A binder at this site on Ligilactobacillus thioredoxin faced a chemically mixed surface. An exposed tryptophan and several nonpolar loop residues lay close to acidic and basic side chains, so covering the oily parts also meant accommodating the charges beside them. The binder was a nanobody of 112 residues, numbered here sequentially along its chain rather than by an antibody scheme. All structures and changes in binding described here were computed, and none was measured.

Target sequence: MAKKTNEHAFAEDIKQAPLVVVDFFADWCGPCKMMAPVLEQLERDFSVKGYRGQVKFLSVDVEHHRKLAEDRNVMNLPTLMIFENGVAKEKVVGYRKYGDLKRYLKEKLAEC

Starting nanobody: EVQLVESGGGLVQAGGSLRLSCVASGIDLSKYVMAWYRQPPGNERDWVATIFLVFKYYADSVKGRFTVSRDNAKNTLYLQMNSLEPEDTATYYCWDRKHKIWGQGTLVTVSS

A model of the two together, with the target as the first chain:
Amino acid sequence: MAKKTNEHAFAEDIKQAPLVVVDFFADWCGPCKMMAPVLEQLERDFSVKGYRGQVKFLSVDVEHHRKLAEDRNVMNLPTLMIFENGVAKEKVVGYRKYGDLKRYLKEKLAEC
Amino acid sequence: EVQLVESGGGLVQAGGSLRLSCVASGIDLSKYVMAWYRQPPGNERDWVATIFLVFKYYADSVKGRFTVSRDNAKNTLYLQMNSLEPEDTATYYCWDRKHKIWGQGTLVTVSS
């Protein structure tokens, strides 16, 4: 499961791997619930020996971390913020299928 | 004491529109997750829409036809219902997630 982060830990957490994926979500967001198992599988996929340490998955519950979502200009849920070597690069807005997101993340990791 | 009072229900022909209101007292609506539910005759209460901050979500059955919104100055939640169908016939309730408070409901009847 993705590590929950917050306003205090965020800056350090986004530096913990060459590629960091931050899921902004809420419990009452239907598309977020559909995305959760996709992200869990991707976390497992990127935990194998060839990828270990290369991709970190984080999550932010916007209901409890309003300021973090506002500071990052998150306007829709789910939103994945993509950090490459600690630098914000891209936002992926909305539900994405497993295969599409897996291909996307492999491409992003190759760019690190 | 938190109170929610719905209004705007009535009889409308299929294809018509209605705007429901939910006036809140005892809370600031802008700070909480608010939702609309509906209860068709003889059935369970079904989720319709949720609003929190800029985030809005809808049940598939109403997506594209209904719009949830809020007027912070009037502390009022709205549900704009367009292209109404007989299946939309129900008592509509607003709901406050934090306090678990329901309004009394307003009846919407859609005739074919």
């Amino acid at each position: 499961m993705a590590k929950k982060t917050n306003e205090h830990a965020f800056a350090e957490d986004i530096k913990q791997a060459p590629l960091v994926v931050v899921d902004f979500f809420a419990d009452w967001c239907g598309p977020c619930k559909m995305m959760a198992p996709v992200l869990e599988q991707l976390e497992r996929d990127f935990s194998v020996k060839g990828y270990r340490g290369q991709v970190k998955f984080l999550s932010v519950d916007v209901e409890h971390h309003r300021k973090l979502a506002e500071d990052r200009n998150v306007m829709n849920l789910p939103t994945l913020m993509i950090f490459e070597n600690g630098v914000a690069k891209e936002k992926v807005v909305g539900y994405r299928k497993y295969g599409d997101l897996k291909r996307y993340l492999k491409e992003k990791l190759a760019e690190c | 004491e938190v109170q929610l009072v719905e209004s705007g229900g009535g009889l409308v022909q299929a294809g018509g529109s209605l705007r429901l209101s939910c006036v809140a007292s005892g809370i600031d609506l802008s700070k909480y997750v608010m939702a609309w539910y509906r209860q068709p005759p003889g059935n369970e209460r079904d989720w319709v829409a949720t609003i929190f901050l800029v985030f809005k979500y809808y049940a598939d059955s109403v997506k594209g036809r209904f719009t949830v919104s809020r007027d912070n100055a009037k502390n009022t939640l709205y549900l704009q219902m367009n292209s109404l169908e007989p299946e939309d016939t129900a008592t509509y309730y607003c709901w406050d997630r934090k306090h678990k408070i329901w309004g009394q409901g307003t009846l919407v009847t859609v005739s074919s």

The starting interface centred on the target's Trp28. The nanobody met it with Val33 in CDR1, with Thr50, Phe52, Phe55 and Tyr57 in and around CDR2, and with Arg97 in CDR3, which also formed a salt bridge to the target's Glu63. Binder residues Leu53 and Val54 lay against the target's Arg66 and Met75, respectively. Each variant was built on the running best and compared with it.

F55D/R97K scored far below the starting design, and the model could not place it on the target with confidence. The binder's Phe55 had rested against the target's Trp28, Val62 and the loop from Val74 to Leu77. A carboxylate in this largely nonpolar patch would probably be costly to strip of water, although the paired mutations left the cause open. Neither was carried forward.

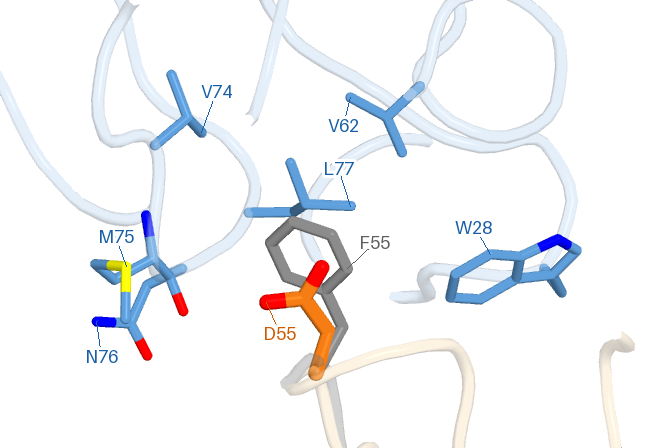
F55D, with the variant laid onto the earlier pose, shows the old side chain in gray, the new one in orange and the target's Trp28, Val62 and Val74 to Leu77 in blue. Here and below, any dashes link polar atoms that lie close in one sampled model; only those that persist from model to model count as bonds in the text.

V54W/R97K outperformed the starting design in silico and became the running best. In CDR2, Val54 had reached only the target's Met75, whereas Trp54 also covered Ala69 and Glu70 on the neighbouring helix and hydrogen-bonded to the backbone of Val74. Lys97 preserved the contact with Trp28 and the salt bridge to Glu63, and formed another to the target's Asp27. Either mutation could have contributed, but this result did show that lysine was compatible with position 97, pointing to Asp55 as the earlier difficulty.

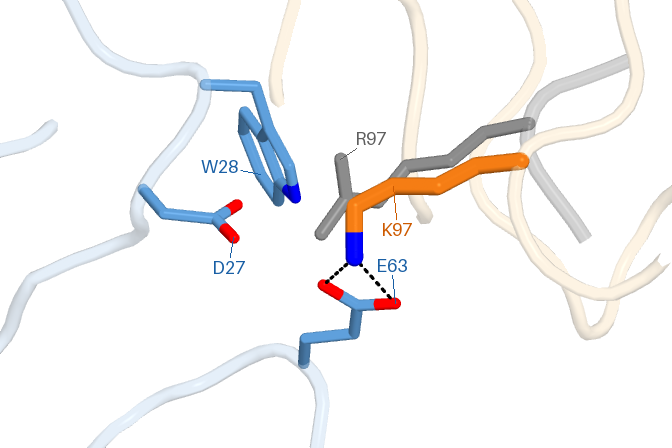
R97K is shown with the target's Asp27, Trp28 and Glu63.

K97Q was strongly disfavored by the calculation and was dropped. The binder's Lys97 had paired with the target's Asp27 and Glu63 while lying against Trp28. Glutamine, shorter and neutral, lost the salt bridges and only grazed Trp28 and Glu63. This acidic edge of the site appeared to call for a long, positively charged side chain.

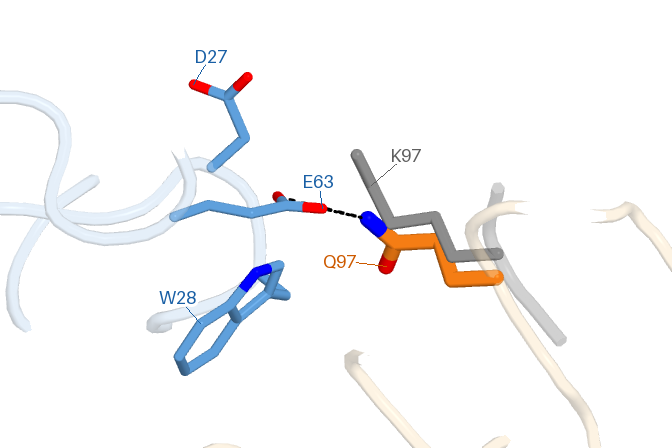
K97Q is shown beside the target's Asp27, Trp28 and Glu63.

W54V, a reversion that left Lys97 in place, scored below the running best. Valine retained the contact with the target's Met75 but gave up Ala69, Glu70 and the hydrogen bond to Val74, and the binder's Lys97 lost its bridge to Asp27. This comparison isolated a benefit from Trp54, which was kept. The indole probably helped by offering both a broad surface and an NH donor, neither of which valine has.

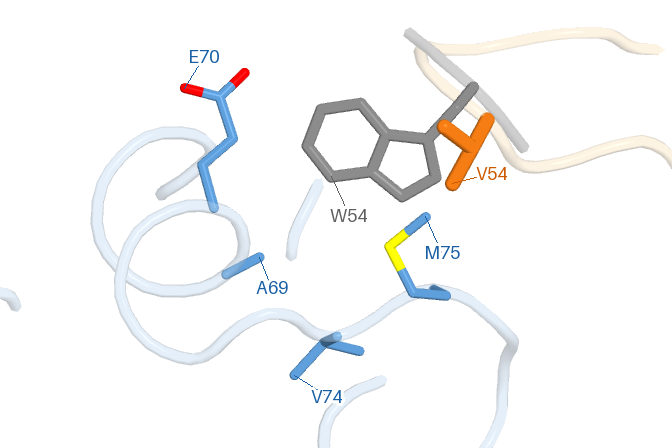
W54V is shown among the target's Ala69, Glu70, Val74 and Met75.

T50W was expected to hurt binding, and Thr50 was retained. At the base of the binder's CDR2, both threonine and tryptophan touched only the target's Trp28, so the larger ring found no new partner. Meanwhile, the binder's Lys97 no longer packed against Glu63. The added bulk may have disturbed the close arrangement of side chains around Trp28.

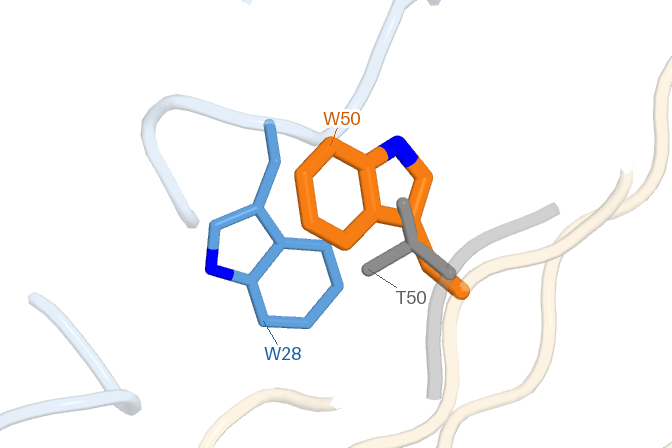
T50W is shown next to the target's Trp28.

Y57K was much less likely to bind, by the model, and was discarded. Like tyrosine, lysine at this CDR2 position lay against the target's Trp28 and Cys29 and hydrogen-bonded to the backbone of Leu77, and it added packing against that leucine. The contacts therefore did not explain the large decline. One possibility was the cost of partly burying a positive charge with no acidic partner.

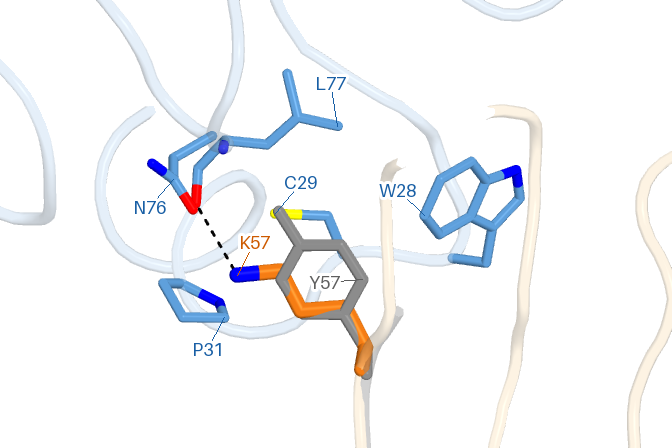
Y57K is shown with the target's Trp28, Cys29, Pro31, Asn76 and Leu77.

V33S fell far below the running best in the calculation, with no reliable binding pose, and was not kept. The binder's Val33 had set its branched hydrocarbon side chain against the target's Trp28 and Glu63. Serine is smaller and polar, and presumably left part of the tryptophan poorly covered.

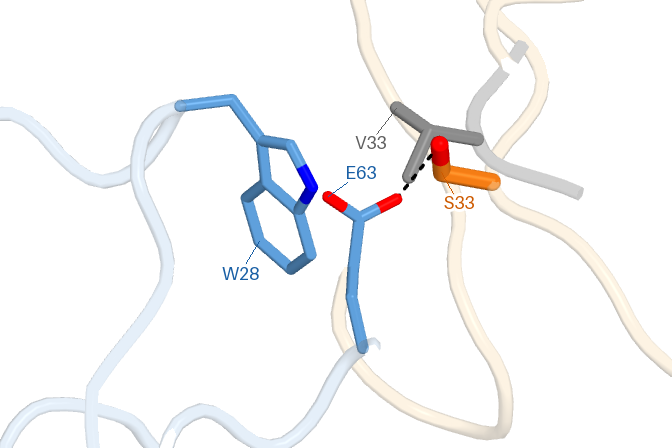
V33S is shown beside the target's Trp28 and Glu63.

F55L underperformed in silico, so Phe55 stayed. Leucine still touched the target's Trp28, Asn76 and Leu77, but no longer reached Val62, Val74 or Met75. A new contact between the binder's Tyr57 and Leu77 did not make up the difference. Nonpolar character seemed sufficient to hold the pose, but the aromatic ring covered more of the patch.

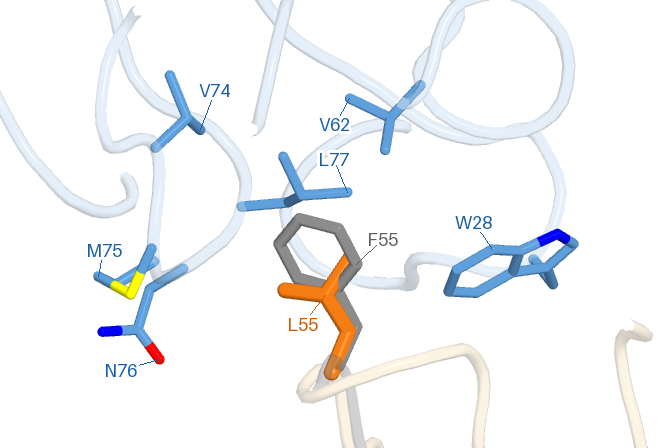
F55L is shown against the target's Trp28, Val62 and Val74 to Leu77.

For F55S, predicted binding was far below that of the running best, and the model settled on no dependable complex. A short side chain ending in a hydroxyl was unlikely to span the space that the binder's Phe55 had filled between the target's Trp28 and the Val74 to Leu77 loop. The mutation was rejected.

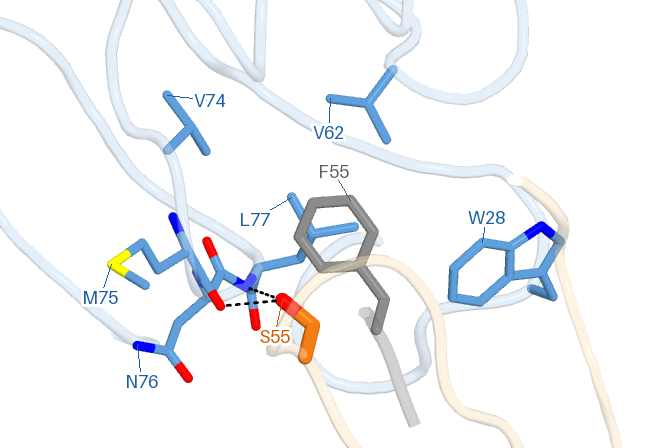
F55S is shown with the target's Trp28, Val62 and Val74 to Leu77.

F55T was also heavily disfavored by the calculation and was set aside, again without a trustworthy pose. Threonine's extra methyl group evidently did not restore what serine lacked. Together with the leucine result, this suggested that the binder needed both reach and nonpolar surface at position 55.

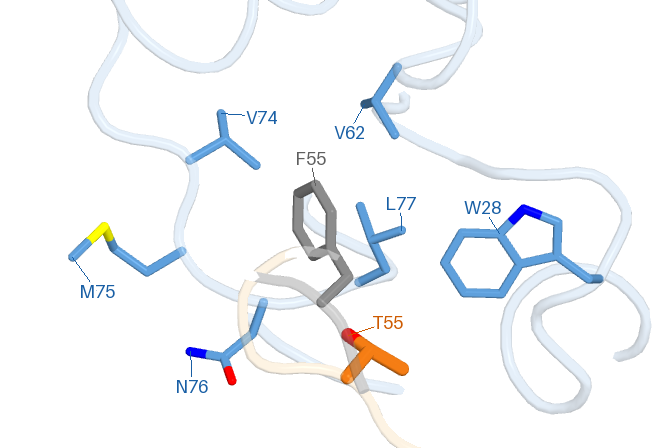
F55T is shown amid the target's Trp28, Val62 and Val74 to Leu77.

F55G scored far below the running best and was not adopted. With the side chain gone, the nanobody shifted, and Gly55 only brushed the target's Arg66. The binder's Phe52 left Trp28, Leu53 left Arg66, and Trp54 left Glu70. Framework residues moved in instead, Tyr37 hydrogen-bonding to the backbone of Trp28 and Trp47 resting against Trp28 and Cys29. The rearrangement suggested that Phe55 had helped fix the orientation of the whole binder.

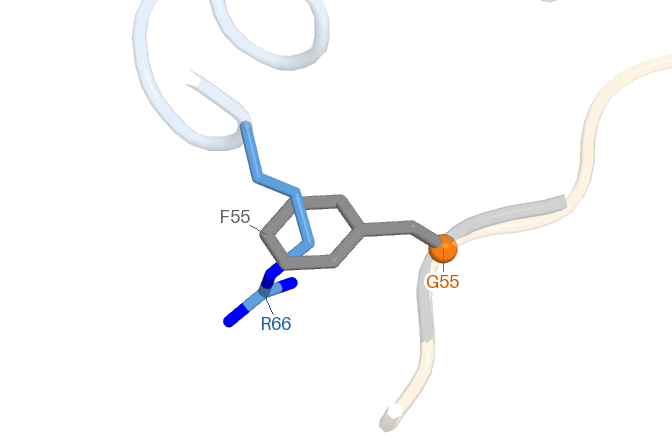
F55G is shown with the target's Arg66, the old binder having been laid onto the new pose.

V33I/T50I was expected to hurt binding severely, and its placement on the target was uncertain. Both binder positions had touched the target's Trp28, and Val33 had also met Glu63. The isoleucines added bulk at each and removed the hydroxyl at position 50. Crowding around the tryptophan was a plausible cause, but the effects of the mutations could not be separated. Both were dropped.

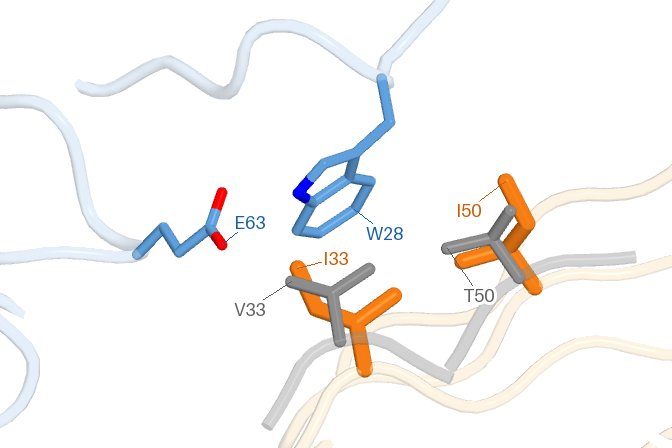
V33I/T50I is shown with the target's Trp28 and Glu63.

Y57Q was favored by the calculation and became the running best. Glutamine kept the binder's contacts with the target's Trp28 and Cys29 but lost the hydrogen bond to the Leu77 backbone, so the contacts offered no clear reason for the gain. Neither the ring nor that bond appeared necessary. Given the poor result with lysine, a neutral, flexible side chain may have suited this spot better than a charged one.

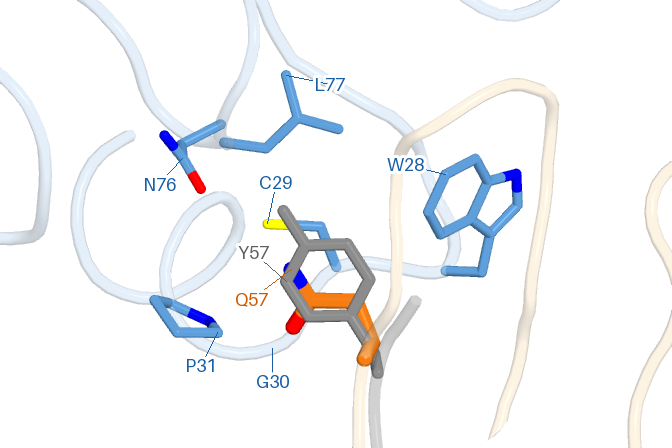
Y57Q is shown near the target's Trp28 to Pro31, Asn76 and Leu77.

L53A scored above the running best and replaced it. Alanine still touched the target's Arg66, as leucine had, but its neighbours gained contacts. The binder's Phe52 and Trp54 now lay against that arginine, and Ser30 in CDR1 formed a backbone hydrogen bond with it. Trimming the leucine probably made room for Arg66 to settle against the CDR loops.

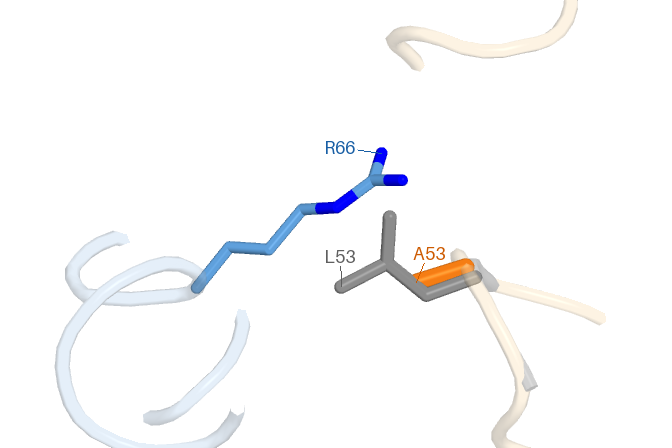
L53A is shown beside the target's Arg66.

F52Q/A53D underperformed by a wide margin in silico, despite new polar interactions. The binder's Phe52 had lain against the target's Trp28, Glu63 and Arg66. Gln52 hydrogen-bonded to Trp28 and to the backbone of Val62, Asp53 formed a salt bridge with Arg66, and Lys97 regained a bridge to Asp27. However, the binder lost the Ser30 hydrogen bond to Arg66, the Gln57 contact with Cys29 and the Lys97 contact with Trp28. The new polar pairs may not have repaid their desolvation and the loss of the ring, though neither mutation could be blamed alone. Neither was retained.

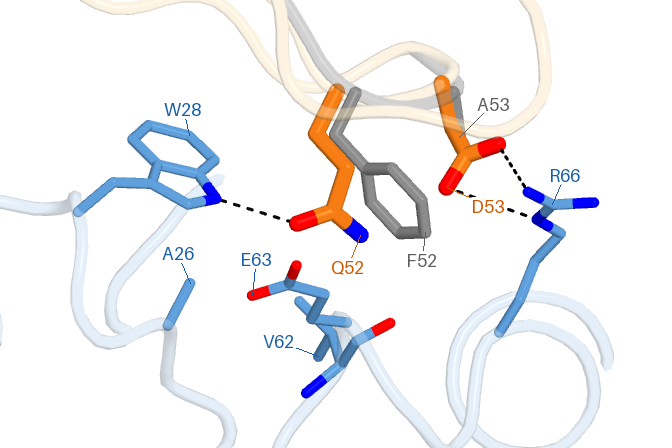
F52Q/A53D is shown with the target's Ala26, Trp28, Val62, Glu63 and Arg66.

F52L made the nanobody far less likely to bind, by the model, and Phe52 was kept. Leucine maintained contact with the target's Trp28 and Glu63 but not with Arg66. Because this substitution preserved nonpolar character, the large decline pointed to the size or flat aromatic face of phenylalanine, which can pack well against both tryptophan and arginine.

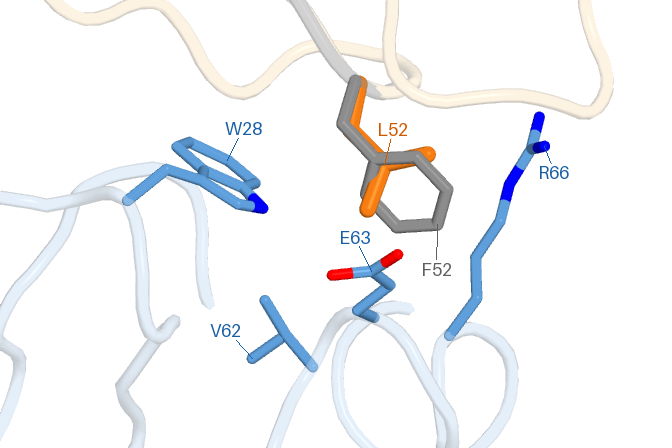
F52L is shown with the target's Trp28, Val62, Glu63 and Arg66.

The best design overall carried L53A/V54W/Y57Q/R97K. It scored far above the starting nanobody, and its interface was predicted with confidence.

Final nanobody: EVQLVESGGGLVQAGGSLRLSCVASGIDLSKYVMAWYRQPPGNERDWVATIFAWFKQYADSVKGRFTVSRDNAKNTLYLQMNSLEPEDTATYYCWDKKHKIWGQGTLVTVSS

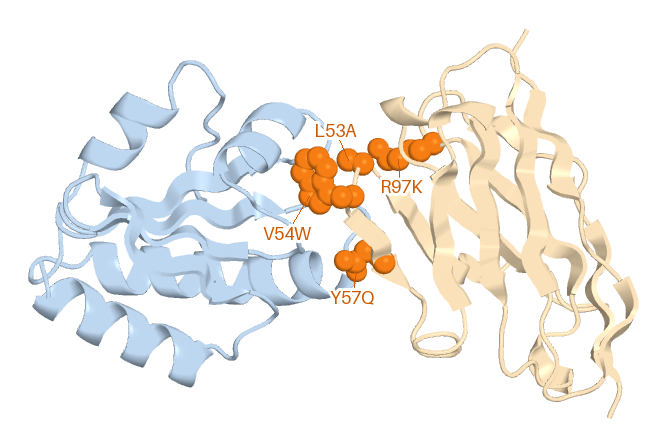
The whole final complex is shown with the target in pale blue, the binder in pale orange and the side chains that differ from the start as orange spheres.

Taken together, the predictions favored a binder that enclosed the target's Trp28 and carried aromatic side chains in CDR2. Phe55 covered the patch formed by Trp28, Val62 and the Val74 to Leu77 loop, and Phe52 reached from Trp28 to Glu63 and Arg66. Trp54 extended the interface to Ala69 and Glu70 while bonding to the Val74 backbone. Around these rings, the model preferred compact Val33 and Thr50 against Trp28, a small Ala53 beside Arg66, a neutral Gln57 near Cys29, and a positive charge at position 97 facing Glu63.

The calculations argued against replacing any of those rings with a smaller side chain, especially a polar one at position 55. They also disfavored serine at position 33, added bulk at the Val33 and Thr50 pair, lysine at position 57 and loss of the charge at position 97. Extra hydrogen bonds and salt bridges were not favored when they came at the expense of close packing around Trp28.